Designing a nanobody against a Bacillaceae helix-turn-helix regulator

The target is a helix-turn-helix transcriptional regulator from Bacillaceae.

Target sequence: MECYVNTWIDKRGYKKKWLADQLGVSDNVFSRWVNGRSIPSLENALRLAAILECRVEDLWKLSK

Starting nanobody, numbered sequentially along the chain: QVQLQESGGGSVQAGGSLRLSCVASGSSISLYIVDWYRQAPGKQRELVAGIGRSGSTNYGDFVKGRFTISRDNAKNTVYLQMDSLKPEDTAVYYCAALRLYPGGGAERYWGHGTQVTVSS

Predicted complex (target, then binder):
Amino acid sequence: MECYVNTWIDKRGYKKKWLADQLGVSDNVFSRWVNGRSIPSLENALRLAAILECRVEDLWKLSK
Amino acid sequence: QVQLQESGGGSVQAGGSLRLSCVASGSSISLYIVDWYRQAPGKQRELVAGIGRSGSTNYGDFVKGRFTISRDNAKNTVYLQMDSLKPEDTAVYYCAALRLYPGGGAERYWGHGTQVTVSS
Repeated sequence: MECYVNTWIDKRGYKKKWLADQLGVSDNVFSRWVNGRSIPSLENALRLAAILECRVEDLWKLSK
Repeated sequence: QVQLQESGGGSVQAGGSLRLSCVASGSSISLYIVDWYRQAPGKQRELVAGIGRSGSTNYGDFVKGRFTISRDNAKNTVYLQMDSLKPEDTAVYYCAALRLYPGGGAERYWGHGTQVTVSS
């Protein structure tokens, strides 16, 4: 699985710590999503996509 | 559902200040993450500032401490104080309210925009 969360955060101009706060997760949990070390729940994936104005499929893509 | 109306735009000389207001109706603004965006002719819309339900704030890098977002839930209003204005800040400014529902649903509502013009 390929992770594009950091690319979209930078594109939209948000701060990671602020996004974590809006989603109600710790900075450590959010950092693990951004680094591709864990995958959020479907609910949190949809919420993050909504804030970033993109689709979940823009943030996580299956590998070949 | 919420309706948003921006006001406070206008013309000002470089170095001047304006305060934009985003007044909500139909729902309490306290339920929403609120962002200010701007769009100049021929350019993409860009994030200026955001304020969460807890009052935490986020600013675009170009702001560099010149703008302040705040919310007054009792007046159902979000403000953008803009100081040290530059001609590059000339744009239509929009407020947007985002509600995140349990189960992952989300709704985003936009105001109609208010023009800010900064002359040198």

All structures and effects on binding here are computed predictions, and none has been measured.

1. Problem: What does G103->K, in the binder's CDR3, do? Solution: The candidate scores level with the starting design, which remains the baseline. Glycine's backbone hydrogen bond to target E43 gives way to a lysine that only grazes E43 and R47, while binder P102 gains a backbone hydrogen bond to R47. These changes may cancel out.

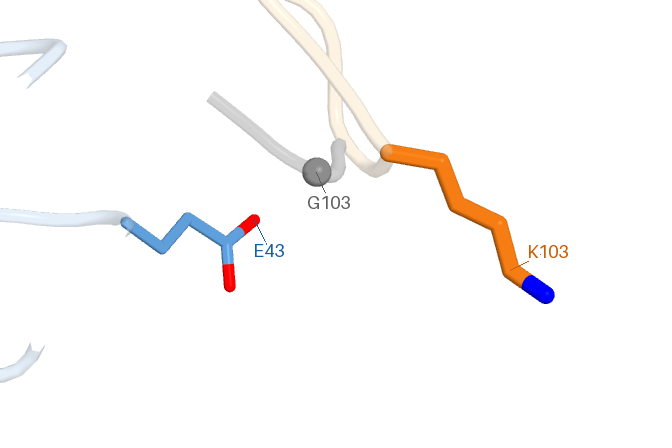
G103->K beside target E43, with the old side chain gray, the new one orange and target residues blue. Dashes in these pictures mark polar contacts in a single prediction; the text follows the consensus of the predictions, so the two can differ.

2. Problem: How does N58->L fare in CDR2? Solution: Predicted affinity is higher, and this becomes the baseline. Asparagine hydrogen-bonds to the backbone of target K15 and rests against W18, whereas leucine lies against Y14, K15 and W18. Wider nonpolar contact seems to outweigh losing both that bond and binder Y59's backbone bond to K15.

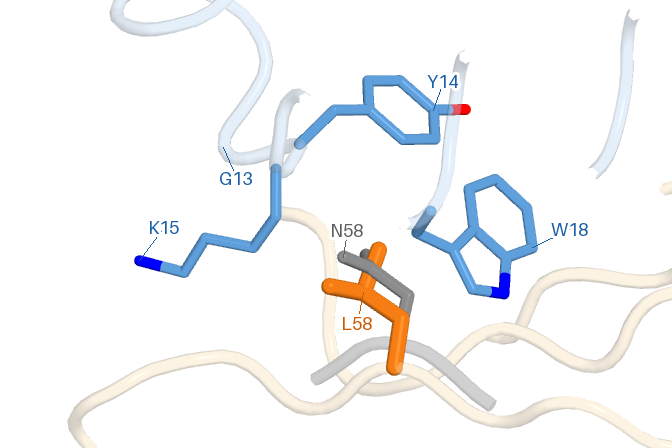
N58->L with target G13, Y14, K15 and W18.

3. Problem: Does Y32->L in CDR1 make a difference? Solution: Predicted affinity is about unchanged, and the edit is dropped. Neither side chain keeps in contact with the target. Binder I33 gains contact with target I51, but binder R53 comes near the similarly charged target R47, possibly offsetting it.

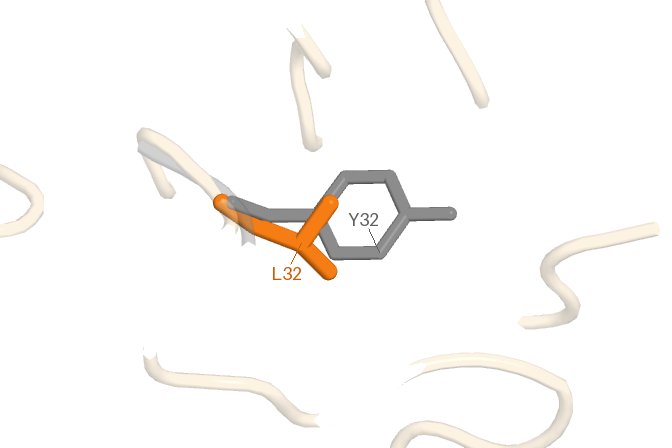
Y32->L, with no target residue near enough to draw.

4. Problem: What follows from Y101->L in CDR3? Solution: The candidate ties with the baseline, so tyrosine stays. Both residues hydrogen-bond to target R47 through their own backbone, which probably explains why the ring is dispensable.

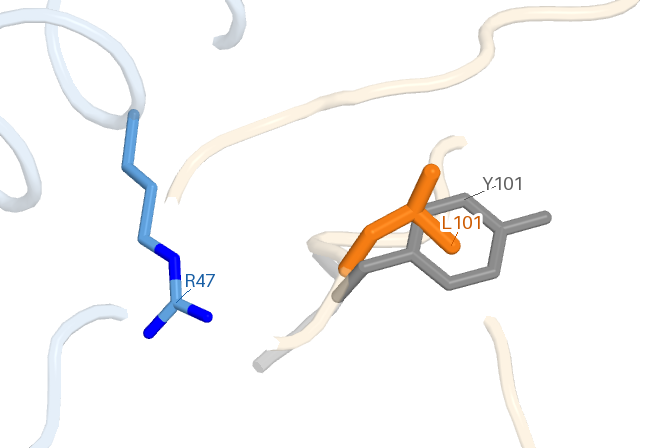
Y101->L with target R47.

5. Problem: How does S56->T in CDR2 compare? Solution: It scores about the same and is not kept. Threonine preserves serine's backbone hydrogen bond to target W18 and its hydrogen bonds to D21 and Q22. Added packing against D21 brings no evident benefit.

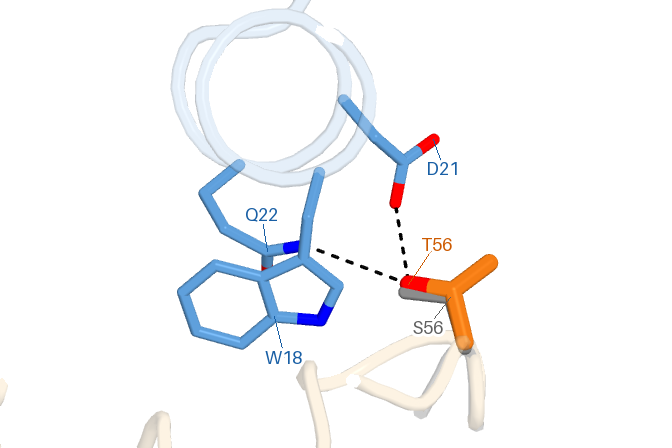
S56->T with target W18, D21 and Q22.

6. Problem: What happens with L58->W in CDR2? Solution: This candidate scores far below the baseline. Tryptophan still meets target Y14 and W18 but exchanges K15 for G13, and binder Y37 gains a hydrogen bond to target E53. The double ring is probably too bulky to settle where leucine sits.

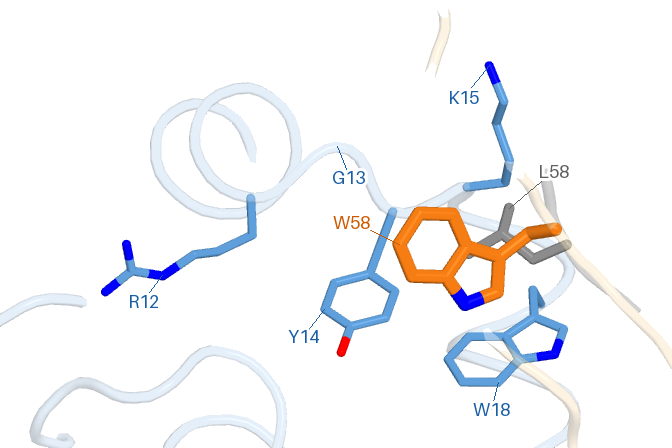
L58->W with target R12, G13, Y14, K15 and W18.

7. Problem: And L58->H at the same position? Solution: Predicted affinity is lower, so leucine stays. Histidine retains contact with target Y14, K15 and W18 and adds a hydrogen bond to the backbone of G13. Taken with asparagine and tryptophan, this suggests that a medium-sized nonpolar side chain suits the patch better than an extra hydrogen bond does.

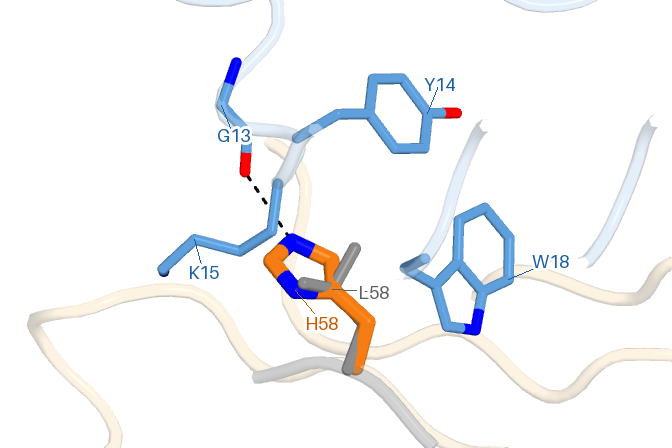
L58->H with target G13, Y14, K15 and W18.

8. Problem: What is the effect of G52->A in CDR2? Solution: The candidate scores below the baseline and is set aside. Glycine only brushes target W18 and Q22. Alanine presses against W18, and binder S56 loses its hydrogen bond to Q22, so even a methyl group may disturb the loop's fit.

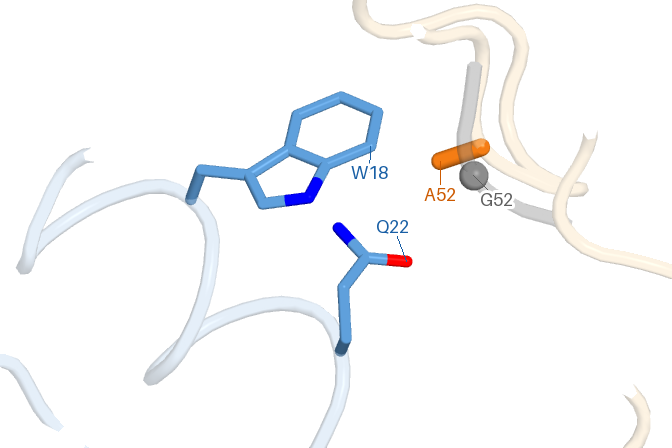
G52->A with target W18 and Q22.

9. Problem: How about G52->N instead? Solution: Predicted affinity is much lower, and glycine remains. Asparagine hydrogen-bonds to target D21, and binder R108 to target Y14. However, binder S56 loses its bonds to D21 and Q22, and binder L58 leaves Y14. As with alanine, a side chain here appears to displace more useful contacts.

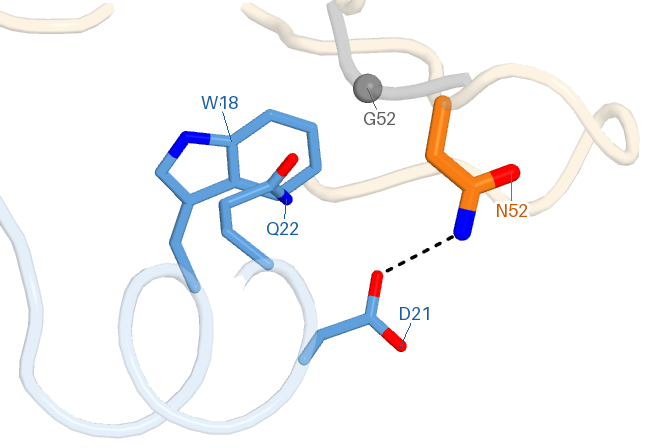
G52->N with target W18, D21 and Q22.

10. Problem: Where does G50->Y in CDR2 lead? Solution: It scores far below the baseline. Glycine lies just within reach of target W18, and with tyrosine the complex cannot be placed reliably. Crowding is a plausible cause, but there are no dependable contacts to confirm it.

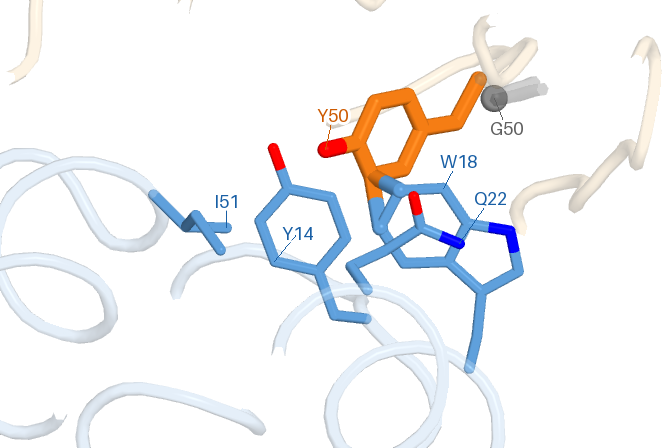
G50->Y with target Y14, W18, Q22 and I51.

11. Problem: What does L100->F do in CDR3? Solution: This candidate scores above the baseline and replaces it. Phenylalanine keeps leucine's contacts with target R47 and I51 and also reaches L23, while binder L98 gains contact with target A50. The larger ring likely covers this mostly nonpolar helical surface more fully.

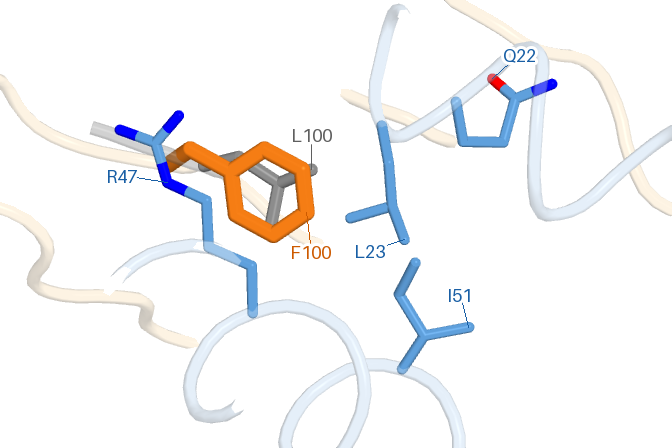
L100->F with target Q22, L23, R47 and I51.

12. Problem: How does nearby L98->E fare? Solution: Predicted affinity is far lower, and the edit is discarded. Leucine sits against target A50 and I51, whereas glutamate yields no trustworthy arrangement of the complex. Burying a charge against those nonpolar residues, near the acidic target E53, is presumably costly.

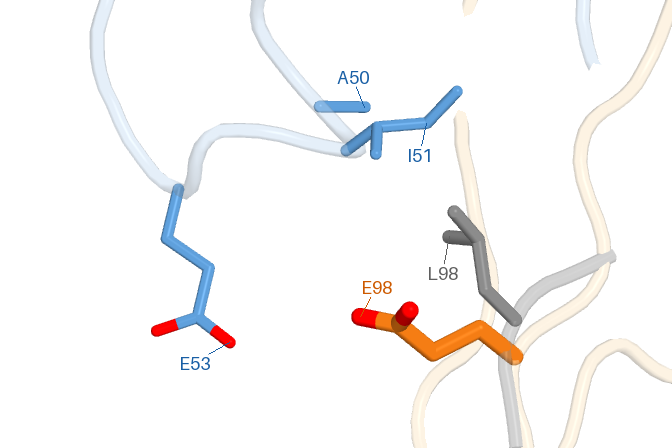
L98->E with target A50, I51 and E53.

13. Problem: What comes of G50->R in CDR2? Solution: The candidate falls far below the baseline. Glycine's light touch on target W18 gives way to an uncertain binding geometry. Since arginine and tyrosine differ in chemistry but are both large, lack of space is the simplest inference.

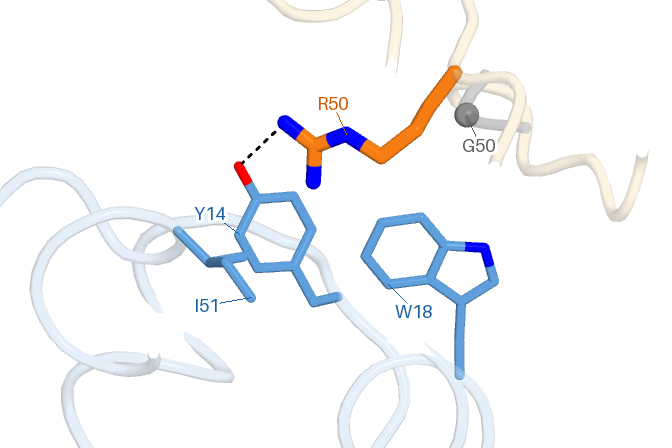
G50->R with target Y14, W18 and I51.

14. Problem: What does G103->R change in CDR3? Solution: Predicted affinity holds steady, and the baseline stands. Glycine has no lasting target contact in this baseline, and arginine makes none either, so its charge seems to go unused.

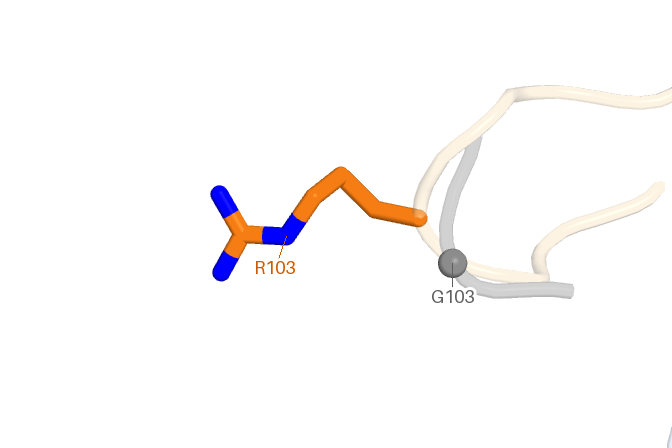
G103->R, with no target residue near enough to draw.

15. Problem: How does the design respond to I33->H in CDR1? Solution: It scores far below the baseline, so isoleucine stays. Isoleucine nestles against target W18 and Q22. Histidine touches and hydrogen-bonds to Q22 but gives up W18, and binder S56 loses its backbone bond to W18. Holding that tryptophan appears to matter more than the new polar contact.

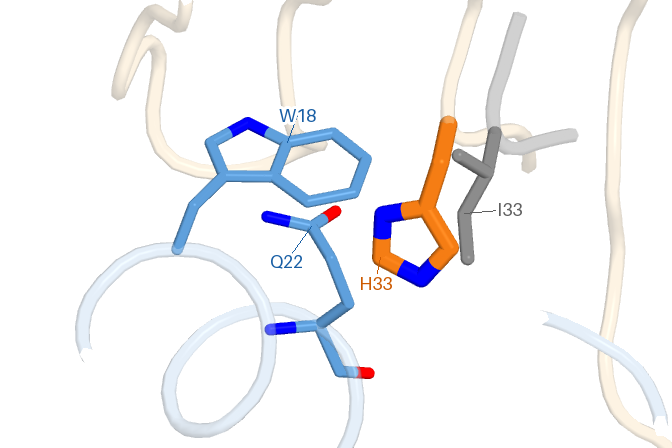
I33->H with target W18 and Q22.

16. Problem: What is the result of D35->F in CDR1? Solution: Predicted affinity is higher, and the edit is carried forward. Aspartate hydrogen-bonds to target Y14, whereas phenylalanine lies against both Y14 and W18. Binder Y37 also gains a hydrogen bond to target E53. A ring probably suits these aromatic neighbors better than a charge that must shed water.

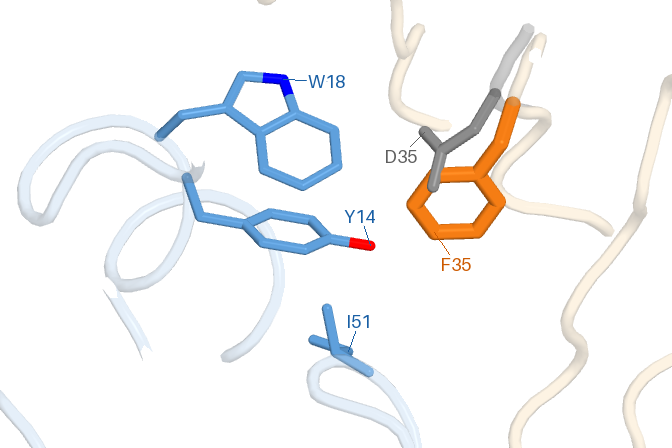
D35->F with target Y14, W18 and I51.

17. Problem: With F35 in place, what does G103->R do? Solution: The candidate scores on a par with the baseline and is not adopted. Glycine has no persistent contact, and arginine only skims target E43, apparently too loosely to matter.

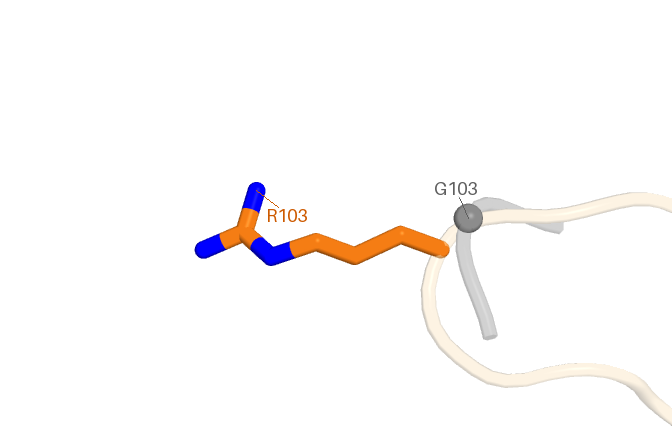
G103->R on the F35 baseline, with no target residue near enough to draw.

18. Problem: How does S56->T fare on this baseline? Solution: Predicted affinity is about the same, so serine stays. The hydrogen bonds to target W18, D21 and Q22 persist, and threonine adds packing against D21. The hydroxyl and backbone common to both residues seem to do the work.

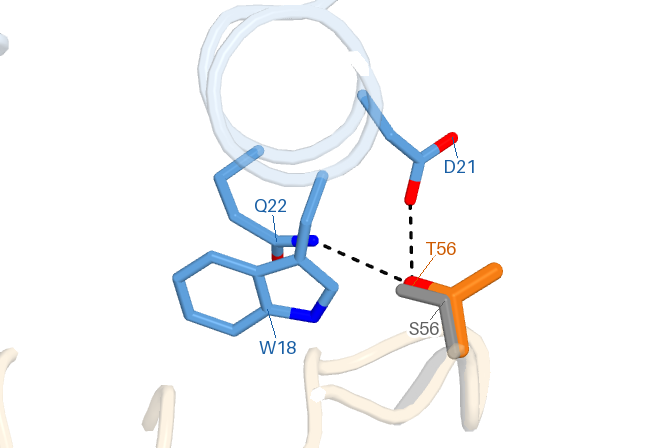
S56->T on the F35 baseline, with target W18, D21 and Q22.

The best design overall carries D35->F/N58->L/L100->F. It scores far above the start, and its interface is predicted with confidence.

Final sequence: QVQLQESGGGSVQAGGSLRLSCVASGSSISLYIVFWYRQAPGKQRELVAGIGRSGSTLYGDFVKGRFTISRDNAKNTVYLQMDSLKPEDTAVYYCAALRFYPGGGAERYWGHGTQVTVSS

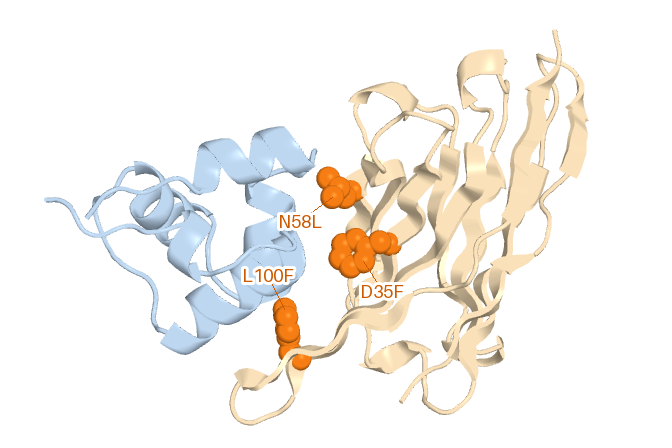
The final complex, with the target pale blue, the binder pale orange and the side chains that differ from the start as orange spheres.

The predictions favor well-fitted nonpolar cover over two patches of this target. Around target Y14 and W18, they favor an aromatic ring at binder position 35 and medium-sized aliphatic side chains at 33 and 58. Over target L23, R47, A50 and I51, they favor leucine at binder position 98 and phenylalanine at 100.

Polar contacts complete the modelled interface. Binder S54 bonds to target D21, and a small hydroxyl side chain at 56, serine or threonine, serves D21 and Q22. Binder Y37, R45 and R108 engage target E53, binder D61 pairs with target K15, and binder L47 adds nonpolar contact with target Y14. Of these positions, only 56 is tested by an edit. Binder positions 32, 101 and 103 tolerate the replacements tried, without gain.

The predictions favor keeping glycine at binder positions 50 and 52. They argue against large side chains at 50, even alanine at 52, tryptophan at 58, a negative charge at 98, and histidine at 33 or 58, even where it offers a new hydrogen bond.